Client: The target is a DUF2007 domain-containing protein: MDDWVVVEVARSEPEAELLCSVLRGAGIECLPRLTNSGAGAGDGLGTVGAHDIMVSTQDAQDAREILHEPR

The starting minibinder is: MKNKEEELTEEKYQIINDGMNAAMRLVKEVKENEESEESLRRLIFLLRLLIRLINKIIKDDKEGKVYVSYVEYIEEFLEELLNQ

Modelled complex:
């Protein structure tokens, strides 16, 4: 895990799947990680499906360029 | 004849299909929840990323032209969202 960095945050599982499909289509390995650290917290928001989109450190710059190019 | 080329092509189409399924679920989520400006902008951004993926695969693969209609469908949907 030390070789992986977060390049984007998805707000739901389908969003994470879409972002990873885009990265995988570009040949970048993608690891979505559920970040709902609020499980057990007092706010009751543990059912939010936020995910970190993680890629290897070597791929991080390429991944960020892909995810920021649509503009 | 080239099994390696067929395996690579199938993998790319599976990637497109997975992306399309995710996009349809995102559209459904936006329609079922309040359609806020932020939610619509995020959806538009994500759909444009998917279009770029499909176009890249179509350009590199002769048989990928069957997915041109997917791009046209998404583009029409985006135009409707932007013209609300």
């Amino acid at each position: 895990m030390d070789d992986w960095v977060v390049v984007e945050v998805a707000r739901s599982e389908p969003e994470a799947e879409l972002l990873c499909s885009v990265l995988r289509g570009a040949g970048i390995e993608c690891l979505p990680r559920l970040t709902n650290s609020g499980a057990g917290a007092g706010d009751g928001l543990g059912t939010v499906g936020a995910h970190d989109i993680m890629v290897s450190t070597q791929d991080a710059q390429d991944a960020r360029e892909i995810l920021h190019e649509p503009r | 004849m080239k099994n390696k080329e067929e395996e690579l092509t199938e993998e790319k189409y599976q990637i497109i299909n997975d992306g399309m399924n995710a996009a349809m679920r995102l559209v459904k989520e936006v329609k079922e929840n309040e359609e806020s400006e932020e939610s619509l902008r995020r959806l538009i951004f994500l759909l444009r990323l998917l279009i770029r993926l499909i176009n890249k695969i179509i350009k590199d693969d002769k048989e990928g032209k069957v997915y041109v209609s997917y791009v046209e469908y998404i583009e029409e949907f985006l135009e409707e969202l932007l013209n609300q």

Consultant: Every structure and outcome here is a computed prediction, with no experimental confirmation.

Client: Replacing binder residues with A22W, R42K and R52Y: good idea or bad idea for binding?

Consultant: Bad idea; predicted binding drops, so the start remains the incumbent, our best so far. On helix 2, R42 forms salt bridges with target E8 and E15 and hydrogen-bonds to target V9's backbone; lysine keeps only E15. Y52 loses the packing against target E69, while W22 on helix 1 reaches further across the target. The lost links may outweigh that gain.

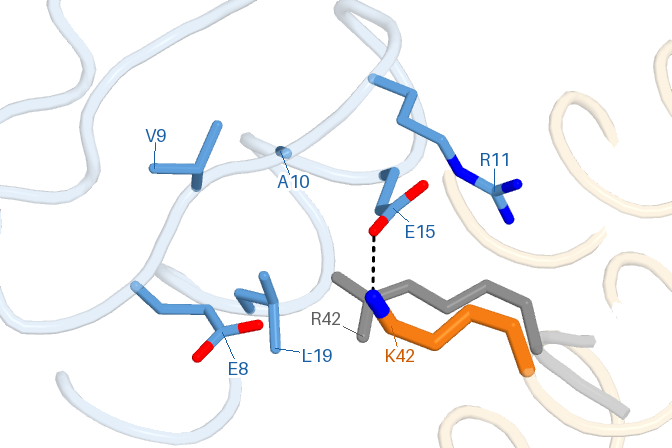
R42K near target E8, V9 and E15, with the old side chain gray, the new orange and target residues blue. Throughout, dashed lines are the polar contacts of just the one model drawn; the description keeps to bonds found in a majority of the models.

Client: Would Q14A, L53M and S69V hurt how the binder sticks?

Consultant: No, they should help, and this variant becomes the incumbent. M53 on helix 2 lies against target V22 and G25, as leucine did; positions 14 and 69 make no lasting contact. Hydrogen bonds appear from binder I15 and G19 to target S21, and from binder E29 to target S12, but no single replacement can be credited.

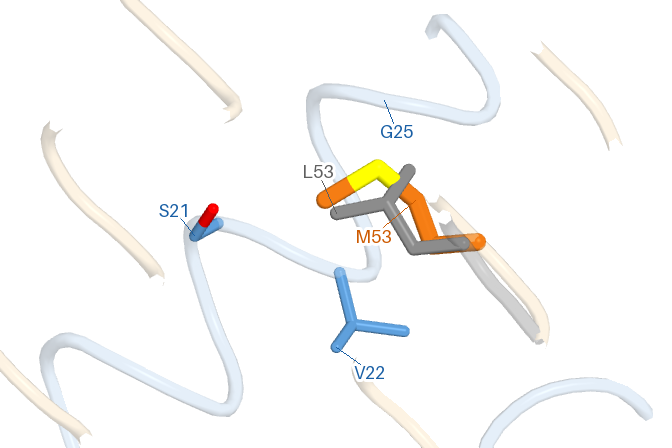
L53M beside target S21, V22 and G25.

Client: Are G19S, E29I and L49M harmful or helpful to the complex?

Consultant: Harmful, in the prediction. With serine at 19, helix 1 loses its backbone hydrogen bonds to target S21, perhaps because glycine allows a closer approach. I29 trades a hydrogen bond to target S12 for packing against target P14. M49 adds target L19 to its contacts without rescuing the variant.

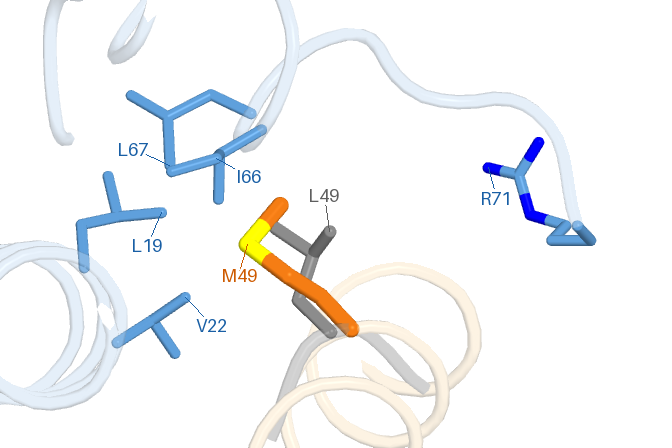
L49M beside target L19, V22 and L67.

Client: Relative to the incumbent, is the K2L, F45K, V69I variant tighter or looser?

Consultant: Neither; predicted affinity is about level, and the incumbent stays. Positions 2 and 69 do not engage the target. F45 on helix 2 only grazes target L67, and lysine grazes target L67 and H68, so there seems little to lose.

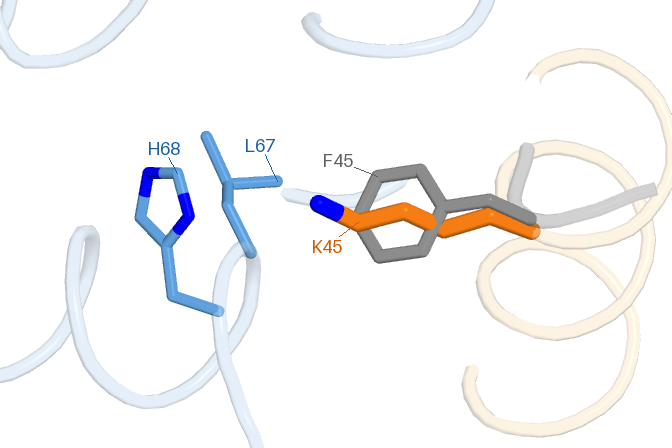
F45K beside target L67 and H68.

Client: L26I, R42Q and M53Q: good idea or bad?

Consultant: Bad; predicted binding falls sharply. Neutral Q42 cannot keep the salt bridges to target E8 and E15. Q53 hydrogen-bonds to target V22's backbone but leaves target G25, while I26 on helix 1 keeps leucine's partners. The lost charge is a plausible cause, though it isn't isolated.

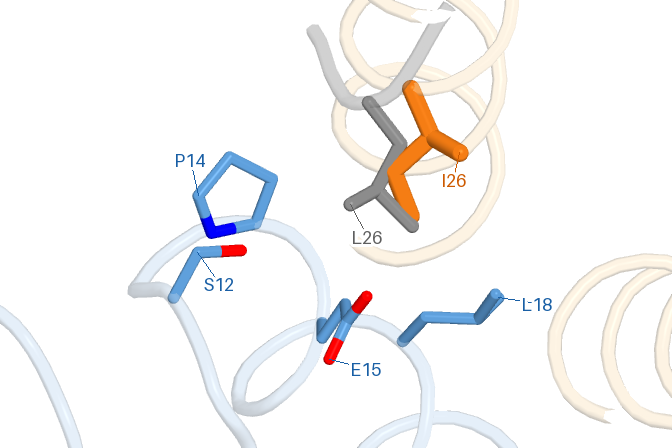
L26I beside target P14, E15 and L18.

Client: Would R25L, E38K and R52K hurt binding?

Consultant: Yes, they're predicted to hurt. L25 still rests against target P14 but gives up arginine's salt bridges to target E13 and E17. On helix 2, E38K turns a salt bridge with target R11 into a meeting of positive charges. K52 keeps the bridge to target E69, so the other replacements look likelier causes.

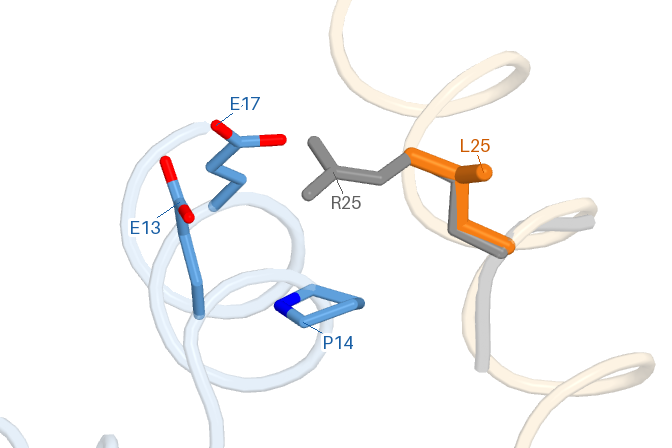
R25L beside target E13, P14 and E17.

Client: Are E38H, L49I and L50E harmful or helpful?

Consultant: Predicted to be harmful. H38 lets go of target R11, while I49 keeps target V22 and L67. E50 puts a carboxylate against target L18, where leucine made light contact, and shielding a charge from water there is probably costly.

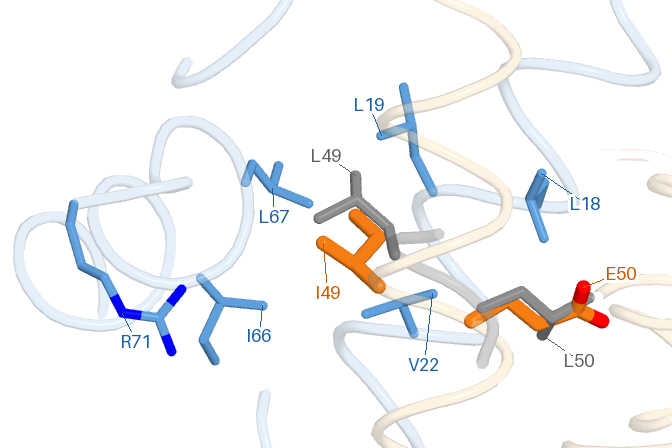
L49I and L50E near target L18, V22 and L67.

Client: Is the L8E, D18K, I51R variant tighter or looser than the incumbent?

Consultant: Tighter, as modelled, so it takes over. Positions 8 and 51 make no stable target contact, and K18 only brushes target S21, as aspartate did. Elsewhere, binder A22 meets target P14, binder I57 meets target G25, and binder R42 regains target V9's backbone, but other hydrogen bonds vanish. The contacts don't clearly explain this gain.

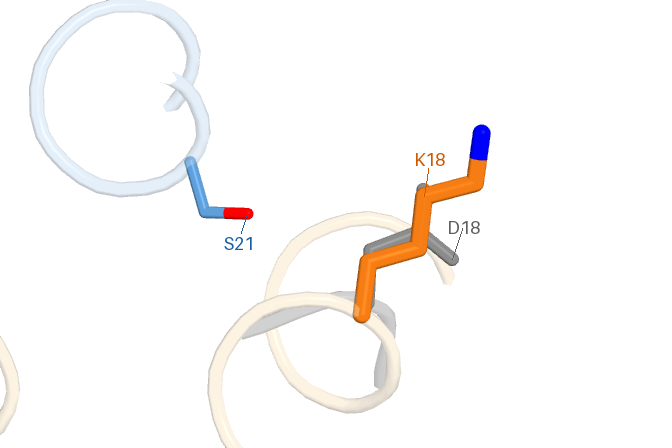
D18K beside target S21.

Client: What about I15F, R25H and L49Y: a good idea?

Consultant: A bad one; predicted binding is far weaker. In the incumbent, I15 on helix 1 lies along target S21, R24 and G25, R25 pairs with target E13, and L49 covers target V22 and L67. Rings may fit these sites poorly, but the variant cannot be placed reliably, so its contacts are unknown.

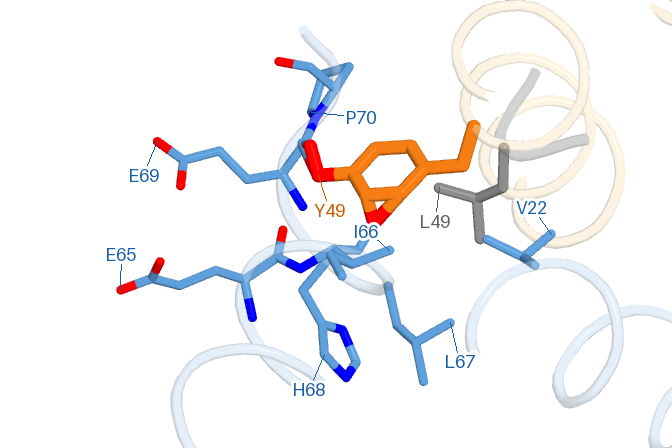
L49Y with target V22, L67 and P70.

Client: Would L46I, N55K and K56R hurt the binder's grip?

Consultant: No, likely no real effect on predicted binding, and the incumbent stays. On helix 2, I46 covers target E15, L18 and L19, just as the similarly sized leucine does. Position 55 stays out of contact, and R56 merely skims target A26.

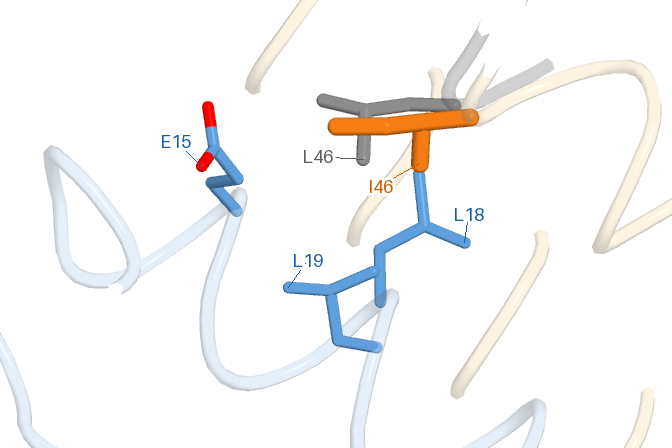
L46I beside target E15, L18 and L19.

Client: Are I15Q, R25W and L26H harmful or helpful?

Consultant: Very harmful, by prediction. I15 and L26 offer nonpolar packing, the latter against target P14, E15 and L18, and both become more polar. Tryptophan also lacks the charge that pairs R25 with target E13. Helix 1 may lose its footing, though there is no trustworthy arrangement of this complex to check.

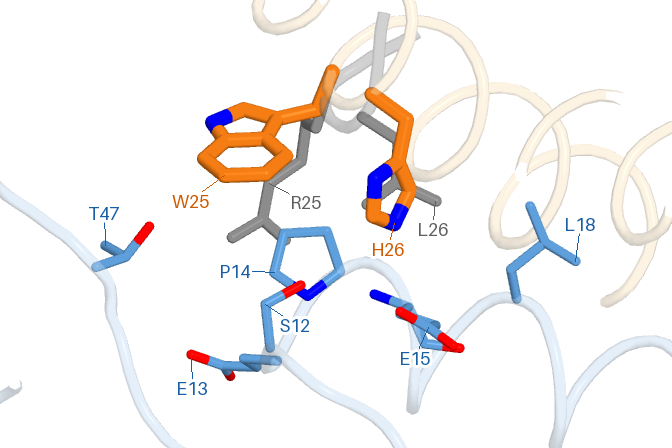
L26H and R25W with target E13, P14, E15 and L18.

Client: Is the I15V, L26I, R52D variant tighter or looser?

Consultant: Looser, in the prediction. The shorter V15 loses target G25, and I26 keeps target P14 but loses E15 and L18. D52 abandons arginine's salt bridge and backbone hydrogen bond to target E69, which an acid would tend to repel. I26 keeps its partners in the earlier variant, so its effect may depend on context.

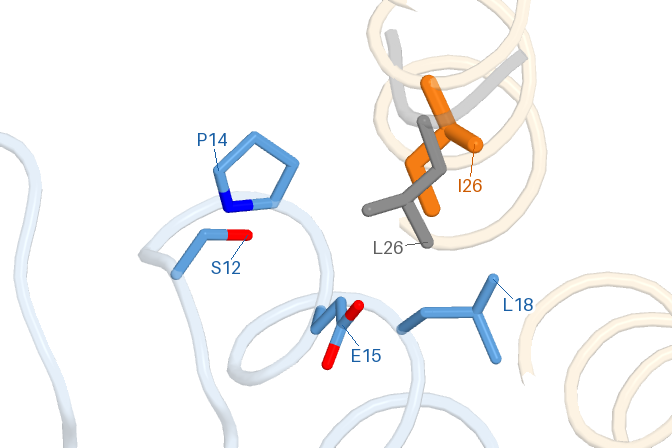
L26I near target S12, P14, E15 and L18.

Client: I15L, R42H and L46F: good idea or bad?

Consultant: Bad; expected affinity drops steeply. H42 rests against target R11 but loses arginine's links to target E8, V9 and E15, plausibly because it is shorter and mostly neutral. L15 loses target G25. F46 keeps leucine's partners, although its bulk could also contribute.

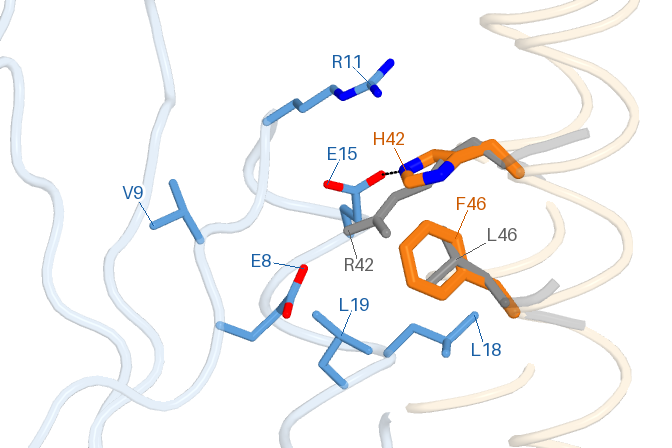
R42H and L46F near target E8, R11, E15 and L18.

Client: Would G19F, R42K and L50I hurt?

Consultant: Yes, they're predicted to hurt badly, and no dependable binding geometry emerges. In the incumbent, G19's backbone bonds to target S21, R42 bridges target E8 and E15, and L50 touches target L18. A phenyl ring replacing glycine could push the helices apart, but that is an inference.

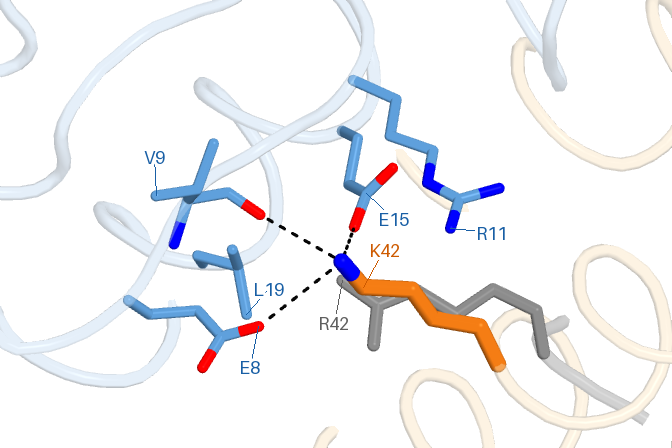
R42K with target E8, V9, R11 and E15.

Client: Are L46I, L50Y and I57V harmful or helpful?

Consultant: Helpful, as computed, making this the incumbent. These helix 2 positions keep their target partners: E15, L18 and L19 for I46, L18 for Y50, and G25 for V57. Binder A23 now meets target L18, and binder I15 regains its hydrogen bond to target S21 while leaving G25. A better fit around target L18 is possible, though no replacement is isolated.

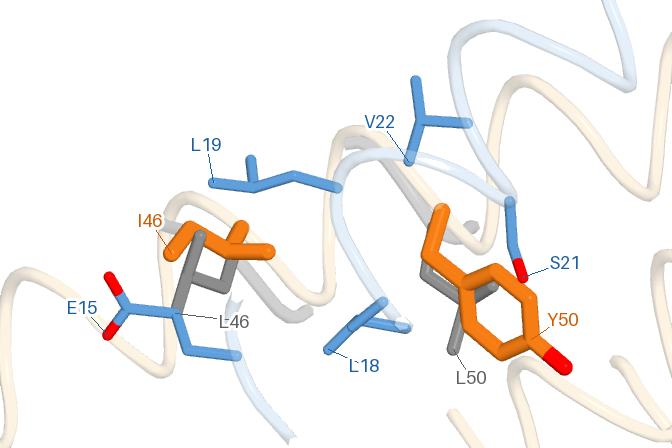
L46I and L50Y near target E15, L18, L19 and V22.

Client: Is the A23I, E38M, I46L variant tighter or looser than that?

Consultant: Predicted to be looser. I23 on helix 1 touches target L18 as alanine did, and L46 keeps isoleucine's partners. The clearest change is that uncharged M38 loses the salt bridge to target R11, which may explain the decline.

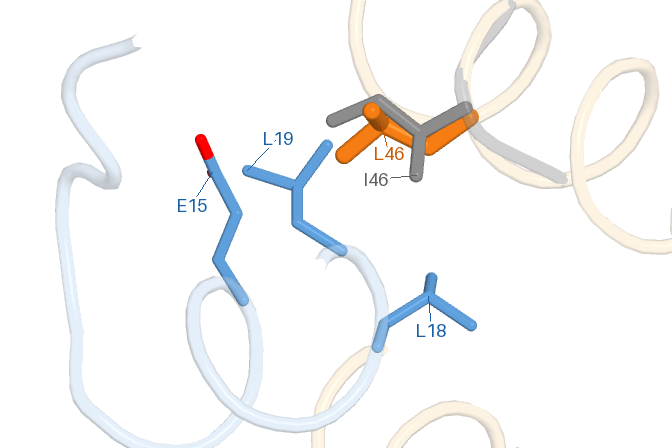
I46L beside target E15, L18 and L19.

Client: Which design comes out best overall?

Consultant: The one carrying L8E, Q14A, D18K, L46I, L50Y, I51R, L53M, I57V and S69V. It is predicted to bind far better than the start, with a confidently modelled interface: MKNKEEEETEEKYAIINKGMNAAMRLVKEVKENEESEESLRRLIFILRLYRRMINKVIKDDKEGKVYVVYVEYIEEFLEELLNQ

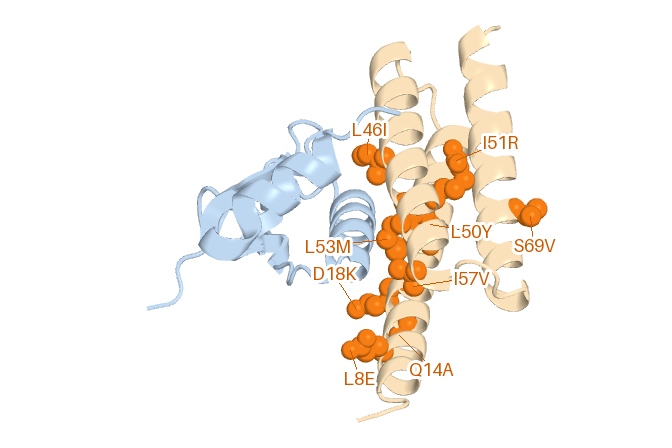
The final complex, with the target pale blue, the binder pale orange and side chains that differ from the start as orange spheres.

Client: So what does this target want from a binder?

Consultant: The predictions favor two helices covering a nonpolar patch, with matched charges around it. Since replacements come in groups, each preference is an inference.

On helix 2, they favor isoleucine or leucine at 46, plus L49, Y50, M53 and V57, over target L18, L19, V22, G25 and L67. On helix 1, they favor nonpolar I15 and L26, glycine at 19 against target S21, and small alanines at 22 and 23. For charge, they favor binder R42 facing target E8 and E15, binder E38 facing target R11, and binder R25 facing target E13. Binder R52 stays near the target's tail, while position 45 seems tolerant.

Every variant replacing binder I15, G19, R25, L26, E38, R42, L49 or R52 fares worse in prediction, even with conservative swaps. Above all, avoid removing or reversing the paired charges, adding bulk at 19, or putting polar side chains at 15 and 26 or an acid against target L18.